Biochemist: The target is the PBSX phage terminase small subunit-like N-terminal domain-containing protein from Paenibacillaceae: MPRDRSTNRSAALKLWLKSGREMKLTEIADVLGTIASLIRKWKFVDKWDEIPLKRPRGAPGTTSDLSSIGTS

The starting antibody Fv, numbered sequentially along each chain, is: VH: EVQLLESGGGLVQPGGSLRLSCAASGFTVSKYTMAWVRQAPGKGLEWVSRILAFIDVTHYADSVKGRFTISRDNSKNTLYLQMNSLRAEDTAVYYCAGDTPYYYGGRSSVSVAGLGHWGQGTLVTVSS VL: DIQMTQSPSSLSASVGDRVTITCRASQSVYDYLAWYQQKPGKAPKLLIYKASNLQTGVPSRFSGSGSGTEFSLTISGLQPDDFATYYCQQSFNNGSTFGQGTKVEIK

Modelled complex:
Amino acid sequence: MPRDRSTNRSAALKLWLKSGREMKLTEIADVLGTIASLIRKWKFVDKWDEIPLKRPRGAPGTTSDLSSIGTS
Amino acid sequence: EVQLLESGGGLVQPGGSLRLSCAASGFTVSKYTMAWVRQAPGKGLEWVSRILAFIDVTHYADSVKGRFTISRDNSKNTLYLQMNSLRAEDTAVYYCAGDTPYYYGGRSSVSVAGLGHWGQGTLVTVSS
Amino acid sequence: DIQMTQSPSSLSASVGDRVTITCRASQSVYDYLAWYQQKPGKAPKLLIYKASNLQTGVPSRFSGSGSGTEFSLTISGLQPDDFATYYCQQSFNNGSTFGQGTKVEIK
């Protein structure tokens, strides 16, 4: 039912941010086992491109904990 | 060459605990969805748990929820399954498995939503 | 959990035969369906992912089809190496389920 989509919504954003905004939406969908059109909708509605950039993209050895984003 | 090597299986009494380890080489456990799959003697495959690529989102089969915990230690490139409150029904060979990337035109595939890498399994026996 | 039902539970076939194994999901899993081969004493081997994509190194006599709730694995021209047990697995959303398996035996 719809509650699983809500959980996937926060996980989708977390994947996108943790990957340095480099994951394709189809790859996010495949990791989550969900529909890419839902990921595209969530990216638009939740304005993922307007979230401020805080961390260096792709820096080796850098780990970021974004666990608070999208948790219930 | 990818290798997944399970360890930590053995004989344990009902109600006991056991931690399984899966050491990976040629394969970075944090970049791919990892899973535990078990097979009771003479029976089919049963998915147990997974931890998603890049993030620590975990999922569990109903039969183990609340008793088992999947985790990974990225510094040791190792996947774990902590098994608590063990029951006779948990007796099985436990496989460590990982999603597999594909490389074709697109350079950033991280998932095929299928388990392409498997260890040899470790036997867990839960018996009085 | 989404239930996966395989048919048949077992079959006997000869080298050269065309065999088809089916898998049905209790609800739509879209194309989040994989097929595995397992021989006694060995770990499973991935054959097909996302319903119809052939895994690297798997012979082209294996093919997968279907989406939603109905899926098939077909082996065209069965070889001696193909006598094994086959499993489907769905991975839609927050869980995963294997079918009960189909044993393919030599006739």
């Amino acid at each position: 039912m719809p509650r699983d989509r809500s959980t996937n919504r926060s996980a989708a954003l977390k994947l996108w941010l943790k990957s340095g905004r480099e994951m394709k939406l189809t790859e996010i969908a495949d990791v989550l086992g969900t529909i890419a059109s839902l990921i595209r909708k969530w990216k638009f509605v939740d304005k993922w491109d307007e979230i401020p950039l805080k961390r260096p993209r792709g820096a080796p050895g850098t780990t970021s904990d974004l666990s608070s984003i999208g948790t219930s | 060459e990818v290798q997944l090597l399970e360890s930590g299986g053995g004989l344990v009494q009902p109600g006991g605990s056991l931690r399984l380890s899966c050491a990976a080489s040629g394969f970075t456990v944090s970049k791919y969805t990892m899973a535990w799959v078990r097979q009771a003697p003479g029976k089919g495959l049963e998915w147990v748990s997974r931890i998603l690529a890049f993030i620590d989102v975990t999922h569990y089969a109903d039969s183990v929820k609340g008793r088992f915990t999947i985790s990974r230690d990225n510094s040791k490139n190792t996947l774990y399954l902590q098994m608590n409150s063990l029951r006779a029904e948990d007796t099985a060979v436990y496989y460590c498995a990982g999603d597999t990337p594909y490389y074709y035109g697109g350079r950033s595939s991280v998932s095929v939503a299928g388990l392409g890498h498997w260890g040899q399994g470790t036997l867990v026996t839960v018996s009085s | 959990d989404i239930q996966m039902t395989q048919s048949p539970s077992s079959l006997s076939a000869s080298v050269g035969d065309r065999v088809t194994i089916t898998c049905r999901a209790s609800q739509s899993v879209y194309d989040y369906l994989a097929w595995y081969q397992q021989k006694p004493g060995k770990a499973p081997k991935l054959l097909i992912y996302k319903a119809s994509n052939l895994q690297t190194g798997v012979p082209s006599r294996f093919s997968g089809s279907g989406s939603g709730t109905e899926f098939s694995l077909t082996i065209s021209g069965l070889q001696p190496d193909d006598f094994a047990t086959y499993y489907c697995q769905q991975s839609f959303n927050n869980g995963s389920t294997f079918g009960q398996g189909t044993k393919v035996e030599i006739k």

Every structure and binding change here comes from a prediction, not a measurement.

Would you estimate that VH I55H, in CDR-H2, improves, impairs or maintains binding?

Structural biologist: It likely impairs it. VH Ile55 lies against Ala11, Lys14 and Leu15 on a target helix, whereas histidine keeps only Lys14. A polar ring probably suits this greasy patch less well than a branched aliphatic chain. VL Asn93 also loses its hydrogen bond to the target's Asn8. Isoleucine stays.

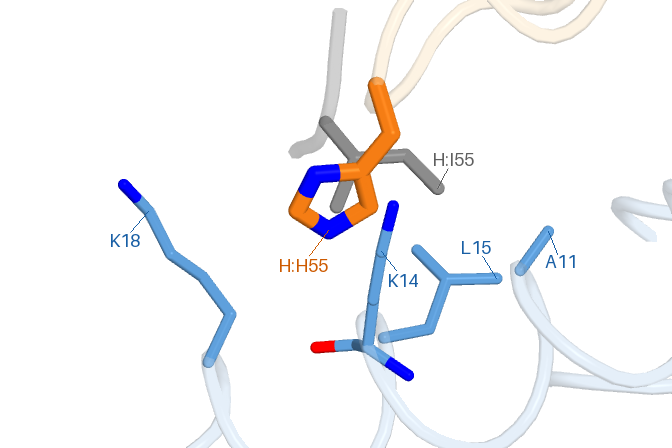
VH I55H beside target Ala11, Lys14, Leu15 and Lys18, with the old side chain gray, the new one orange and target residues blue. Here and below, any dashes link polar atoms that lie close in one sampled model; the text counts only contacts that most of the models share.

Biochemist: Is the binder improved by VH S111P, in CDR-H3?

Structural biologist: It appears not; predicted binding hardly changes. VH Ser111 rests against the target's Asp30 and Val31, while proline only grazes Asp30. The serine's contacts seem dispensable, but the substitution isn't kept.

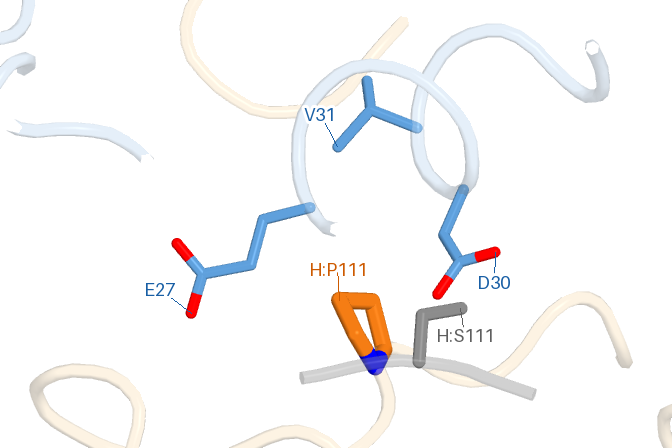
VH S111P with target Glu27, Asp30 and Val31.

Biochemist: Does VH A113Y together with VL Y30K favour or disfavour binding?

Structural biologist: The pair is predicted to disfavour it. VH Ala113 has no consistent contact, while tyrosine there covers the target from Asp30 to Gly33 and hydrogen-bonds to the Val31 backbone. In CDR-L1, however, lysine gives up VL Tyr30's contact with target Ile35 and just brushes Thr34. The binder repositions, so the added contacts may come at the expense of overall fit. Neither substitution is kept.

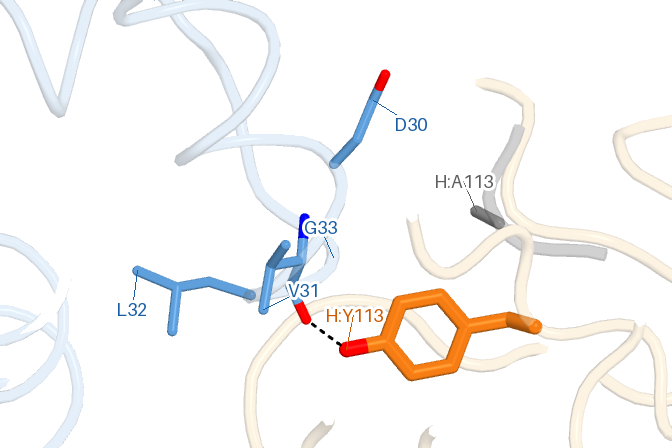
VH A113Y with target Asp30, Val31, Leu32 and Gly33.

Biochemist: What is your estimate for VH A53M?

Structural biologist: It likely maintains binding. VH Ala53 touches the target's Val31, but the longer methionine finds no lasting partner. The binder moves and VH Phe54 reaches target Lys18 and Ser19, perhaps compensating. Alanine remains.

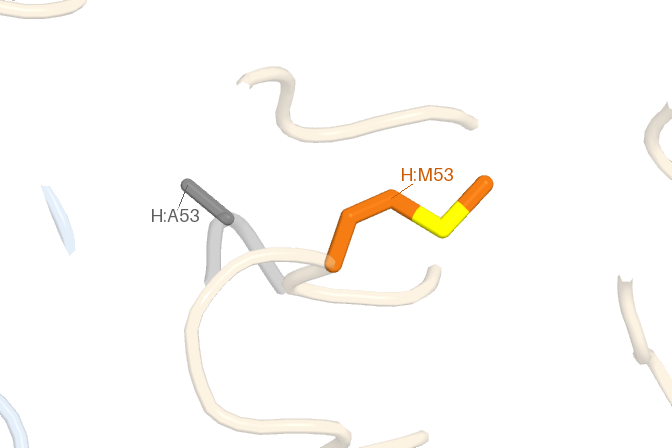
VH A53M, with the old binder laid onto the new pose and no target residue near enough to draw.

Biochemist: Does VL N93Y, in CDR-L3, improve the binder?

Structural biologist: Apparently not; the prediction is about level. Tyrosine leans against the target's Asn8 where asparagine hydrogen-bonds to it. Both keep a backbone-to-backbone hydrogen bond with target Gly33, which suggests the main chain matters more here than the side chain. We keep the starting design.

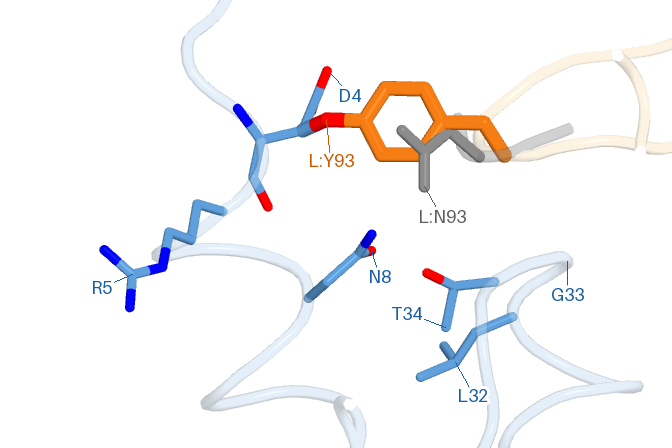
VL N93Y with nearby target residues, including Asn8, Gly33 and Thr34.

Biochemist: How about VH F54L with VL N93G: favourable or unfavourable?

Structural biologist: Favourable, according to the prediction. VH Leu54 keeps the phenylalanine's contact with target Leu15 and exchanges Met23 for Ser19. VL Gly93 gives up the Asn8 hydrogen bond but holds the backbone bond to Gly33, which VL Phe92 now also contacts. A smaller hydrophobe and a more flexible loop may settle more easily, though I can't divide the credit. This mutant becomes the working design.

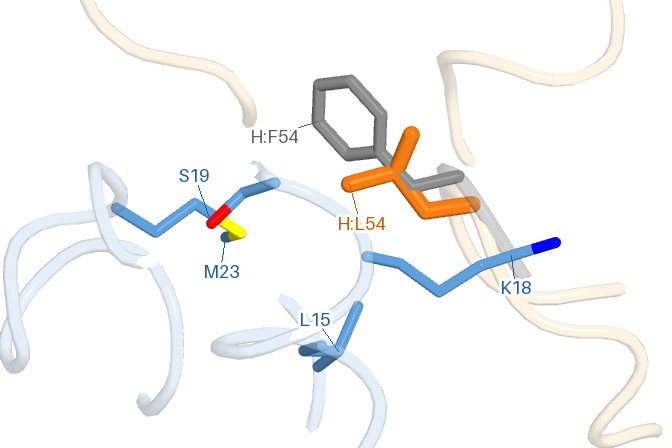
VH F54L with target Leu15, Lys18, Ser19 and Met23.

Biochemist: Would VH D99G, at the base of CDR-H3, improve, impair or maintain binding?

Structural biologist: It likely improves it. Neither residue has a stable contact with the target, so the effect is presumably indirect, with glycine letting the loop rearrange. The binder resettles, and VH Arg107 forms a salt bridge with target Glu27 while lying alongside Lys24. VH Leu52 moves from target Val31 to Leu32, and the contacts of VH Ala53 with Val31 and VH Val110 with Met23 disappear. Glycine joins the working design.

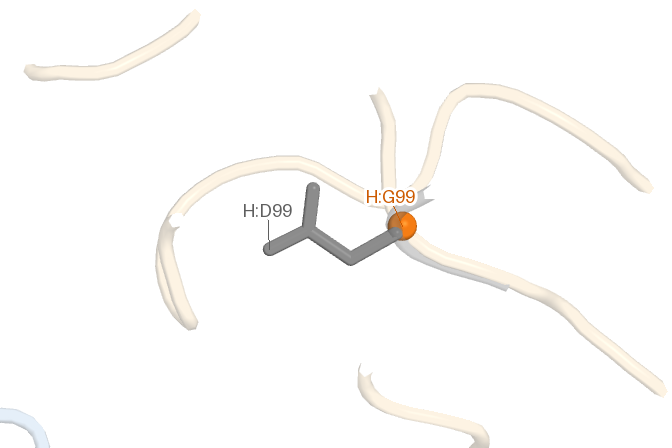
VH D99G, with the old binder laid onto the new pose and no target residue within drawing range.

Biochemist: Is the working design improved by VH S109T plus VL F92Y?

Structural biologist: It appears not; computed binding is much the same. VH Ser109 skims the target's Glu27 and Asp30, while threonine sits more firmly against Glu27. VL Phe92 skims the target loop from Gly33 to Ile35, while tyrosine settles on Gly33. VL Asn94 gains a hydrogen bond to target Asp4, but these conservative changes bring no net benefit and are left out.

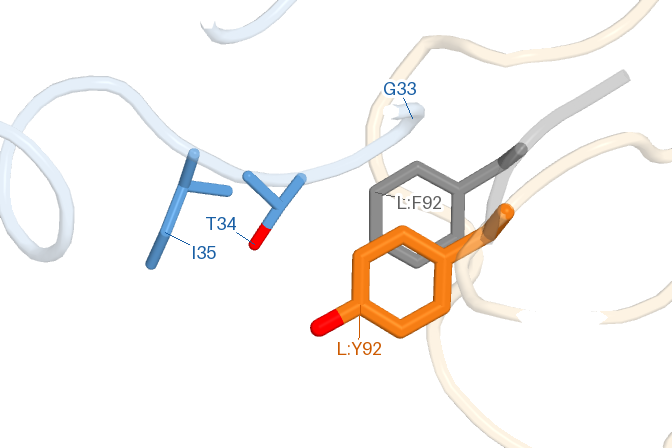
VL F92Y with target Gly33, Thr34 and Ile35.

Biochemist: Comment on VH L52F combined with VL Y30E.

Structural biologist: That is expected to disfavour binding. VH Phe52 spans target Val31 and Leu32, where leucine contacts only Leu32, and VL Glu30 still meets Ile35. But the binder shifts and VH Arg107 leaves target Lys24. The larger ring may displace the binder, or a carboxylate may suit hydrophobic Ile35 poorly. Both are dropped.

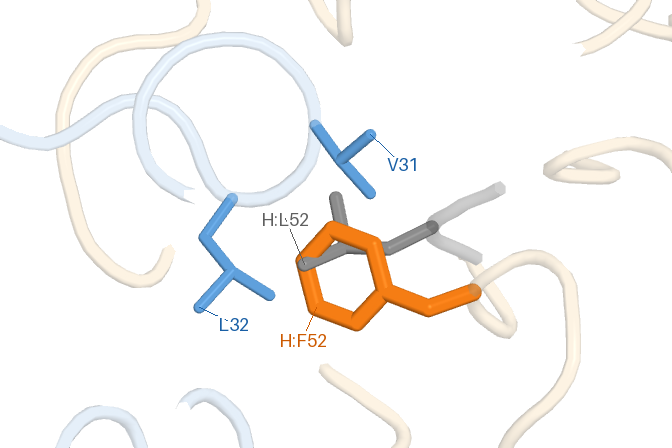
VH L52F with target Val31 and Leu32.

Biochemist: What would you estimate for VL Y30A alone?

Structural biologist: It likely maintains binding. Alanine loses most of the tyrosine's contact with target Ile35, while VL Tyr32 gains a hydrogen bond to target Asp30. The ring seems inessential, although the working design retains it.

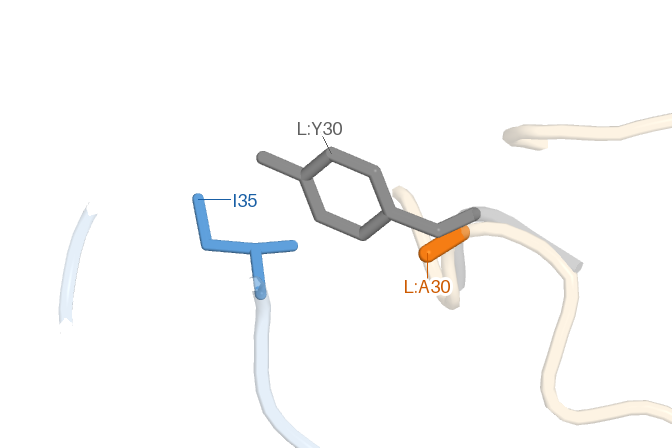
VL Y30A with target Ile35.

Biochemist: Is the binder improved by VH S111H?

Structural biologist: It appears not; the prediction scarcely moves. VH Ser111 now only grazes target Asp30, and histidine makes fuller contact with it. VH Tyr104 also hydrogen-bonds to target Glu27. The imidazole seems to fit without adding much, so serine stays.

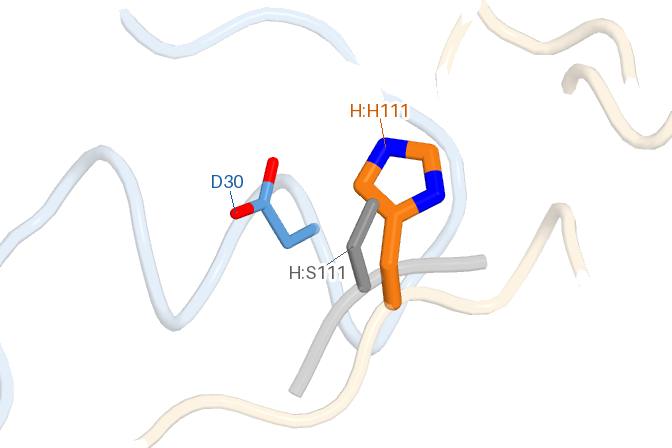
VH S111H with target Asp30.

Biochemist: Does VH S111Y favour or disfavour binding?

Structural biologist: It disfavours predicted binding. Tyrosine reaches to target Met23 instead of Asp30, and the binder is displaced. VH Val112 loses its backbone hydrogen bond with Asp30, and VH Leu52 slips from Leu32 back to Val31. Since proline and histidine are tolerated, I infer that tyrosine is too large for this arrangement. It isn't kept.

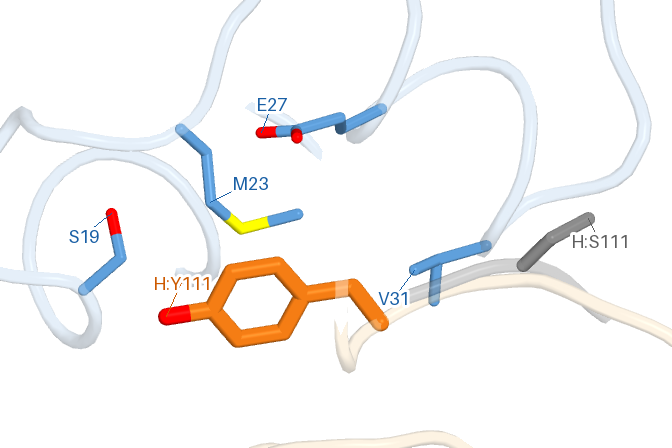
VH S111Y with target Ser19, Met23, Glu27 and Val31, the old binder laid onto the new pose.

Biochemist: Estimate the effect of VL S91D with VL F92V.

Structural biologist: They likely impair binding severely. VL Asp91, like serine, only brushes target Gly33, and VL Val92 loses the phenylalanine's light contacts with Thr34 and Ile35. The binder moves, breaking the VH Val112 backbone bond to Asp30 and taking VH Leu52 off Leu32. A poorly solvated charge or a branched side chain might distort CDR-L3, but the local contacts don't explain so large a drop. Both are discarded.

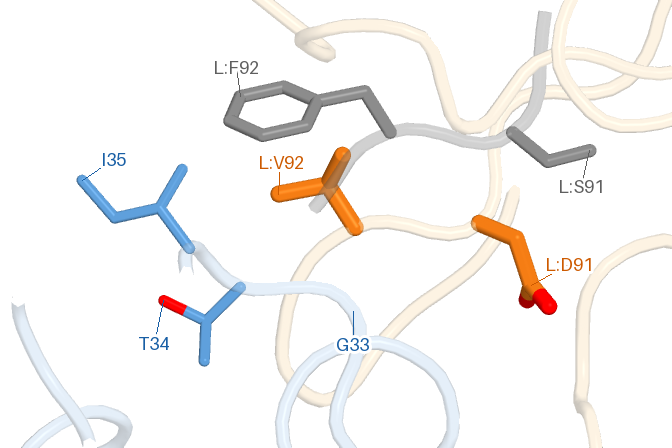
VL F92V and VL S91D with target Gly33, Thr34 and Ile35.

Biochemist: Is the working design improved by VH S111Y paired with VL F92Y?

Structural biologist: It appears not; predicted binding worsens. VH Tyr111 now lies against target Val31, and VL Tyr92 against Gly33. Again the binder shifts, losing the VH Val112 bond to Asp30 and the VH Leu52 contact with Leu32. This resembles VH S111Y alone, making that the likelier cause. Neither is carried forward.

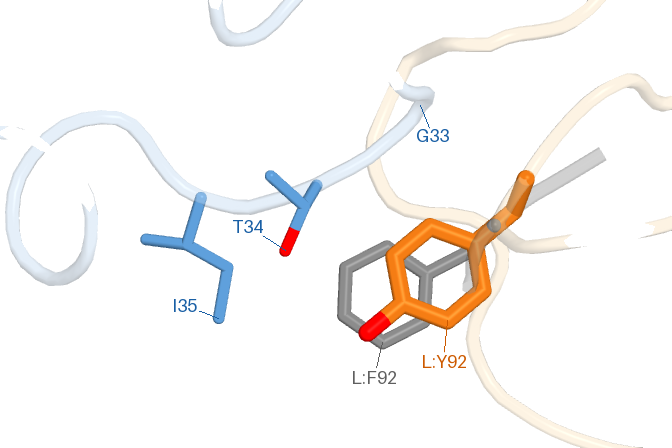
VL F92Y with target Gly33, Thr34 and Ile35.

Biochemist: Does VH V110N favour or disfavour binding?

Structural biologist: It does neither in the prediction. Valine and asparagine both sit at the fringe of target Asp30 and Val31, perhaps too loosely for polarity to matter. VH Ser109 gains a hydrogen bond to Asp30, but the working design is unchanged.

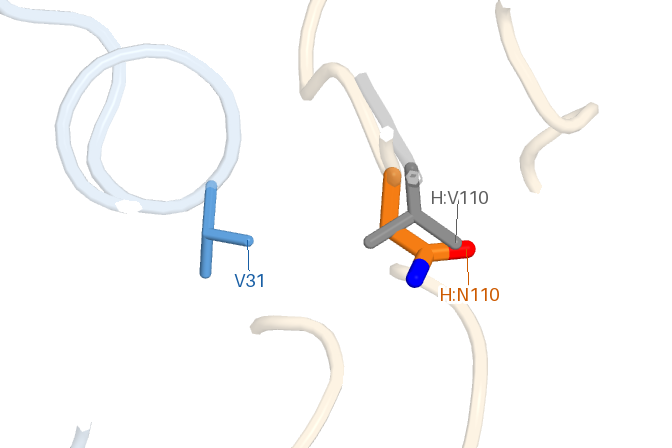
VH V110N with target Val31.

Biochemist: And your estimate for VH V110P with VH S111T?

Structural biologist: They likely improve binding. VH Pro110 nestles against target Val31, which valine only skims, while VH Thr111 touches Asp30 as lightly as serine does. VH Tyr104 also comes against target Glu27. Proline offers a nonpolar ring and may stiffen the loop in a useful shape, though neither substitution is seen alone. Both enter the working design.

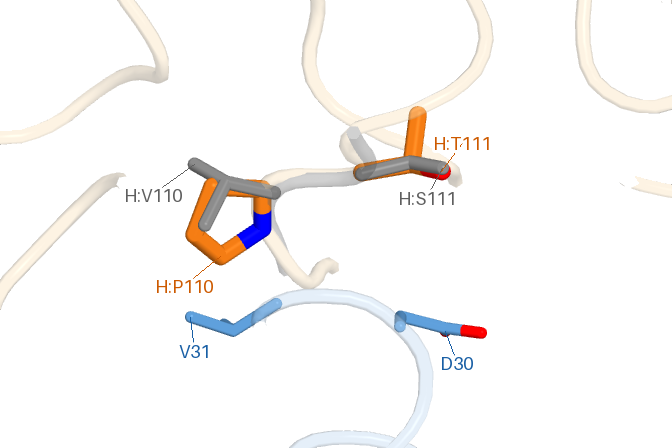
VH V110P and VH S111T with target Asp30 and Val31.

Biochemist: Is the binder improved by VH V112Y with VL Y30I?

Structural biologist: It appears not; predicted binding is far worse. VH Tyr112 loses valine's backbone hydrogen bond to target Asp30, while VL Ile30 preserves the Ile35 contact. The binder moves, pulling VH Leu52 from Leu32 and VH Tyr104 from Glu27. Because VL position 30 tolerates alanine, I suspect the bulk at VH 112, though this pair cannot establish that. Neither is kept.

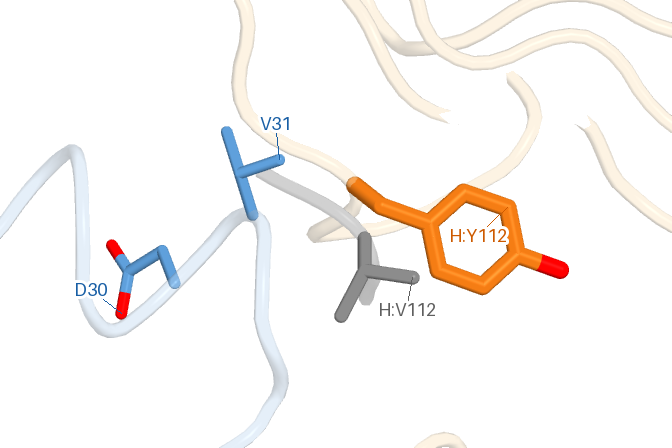
VH V112Y with target Asp30 and Val31, the old binder laid onto the new pose.

Biochemist: Comment on whether VL F92N favours or disfavours binding.

Structural biologist: It is predicted to do neither. Asparagine trades the ring's contact with target Thr34 for glancing ones with Leu32 and Gly33. VH Leu54 reaches target Met23 and VL Tyr32 hydrogen-bonds to Asp30, possibly making up the difference. An aromatic ring seems optional here, but phenylalanine stays.

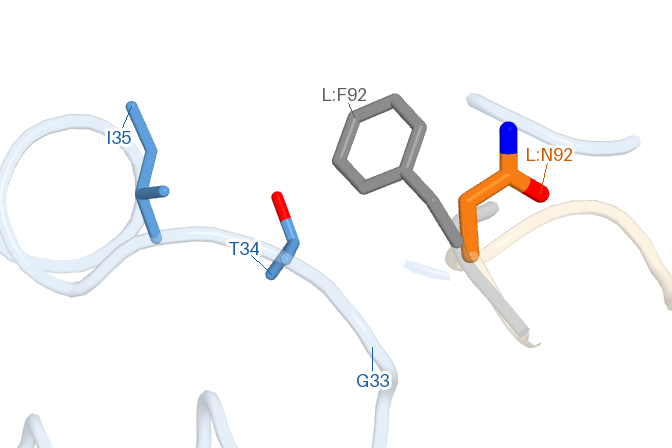
VL F92N with target Gly33, Thr34 and Ile35.

Biochemist: Which design comes out best?

Structural biologist: The one carrying VH F54L, D99G, V110P and S111T with VL N93G. It is predicted to bind far better than the start, with a confidently modelled interface: VH: EVQLLESGGGLVQPGGSLRLSCAASGFTVSKYTMAWVRQAPGKGLEWVSRILALIDVTHYADSVKGRFTISRDNSKNTLYLQMNSLRAEDTAVYYCAGGTPYYYGGRSSPTVAGLGHWGQGTLVTVSS VL: DIQMTQSPSSLSASVGDRVTITCRASQSVYDYLAWYQQKPGKAPKLLIYKASNLQTGVPSRFSGSGSGTEFSLTISGLQPDDFATYYCQQSFGNGSTFGQGTKVEIK

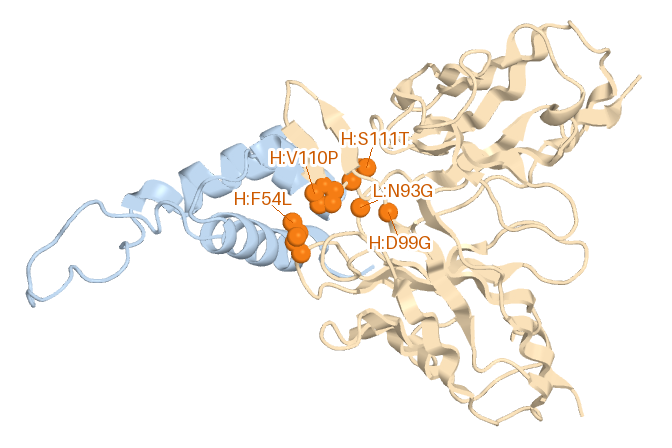
The final complex, with the target pale blue, the binder pale orange and side chains that differ from the start as orange spheres.

Biochemist: So what does this target want from a binder?

Structural biologist: The predictions favour aliphatic side chains on its hydrophobic helical surfaces: VH Ile55 and Leu54 around target Leu15, VH Leu52 on Leu32 and VH Pro110 on Val31. Its acidic residues take cationic or hydroxyl-bearing partners, with VH Arg107 and Tyr104 at Glu27, and VL Lys50 and VH Ser109 at Asp30. Its backbone supplies further anchors, with VH Val112 bonding to Asp30, VL Gly93 to Gly33, and VL Tyr32 to Ala29 and Thr34. Glycine at VH 99 is favoured, apparently for shaping CDR-H3, while VL 30 and 92 each accept a smaller residue.

The predictions argue against histidine at VH 55 and tyrosine at VH 111. Less certainly, because they come in pairs, they also discourage large aromatics at VH 52, 112 and 113, and aspartate at VL 91 alongside valine at VL 92. Extra bulk tends to fare poorly when it moves the binder, especially when the backbone bond to target Asp30 is lost.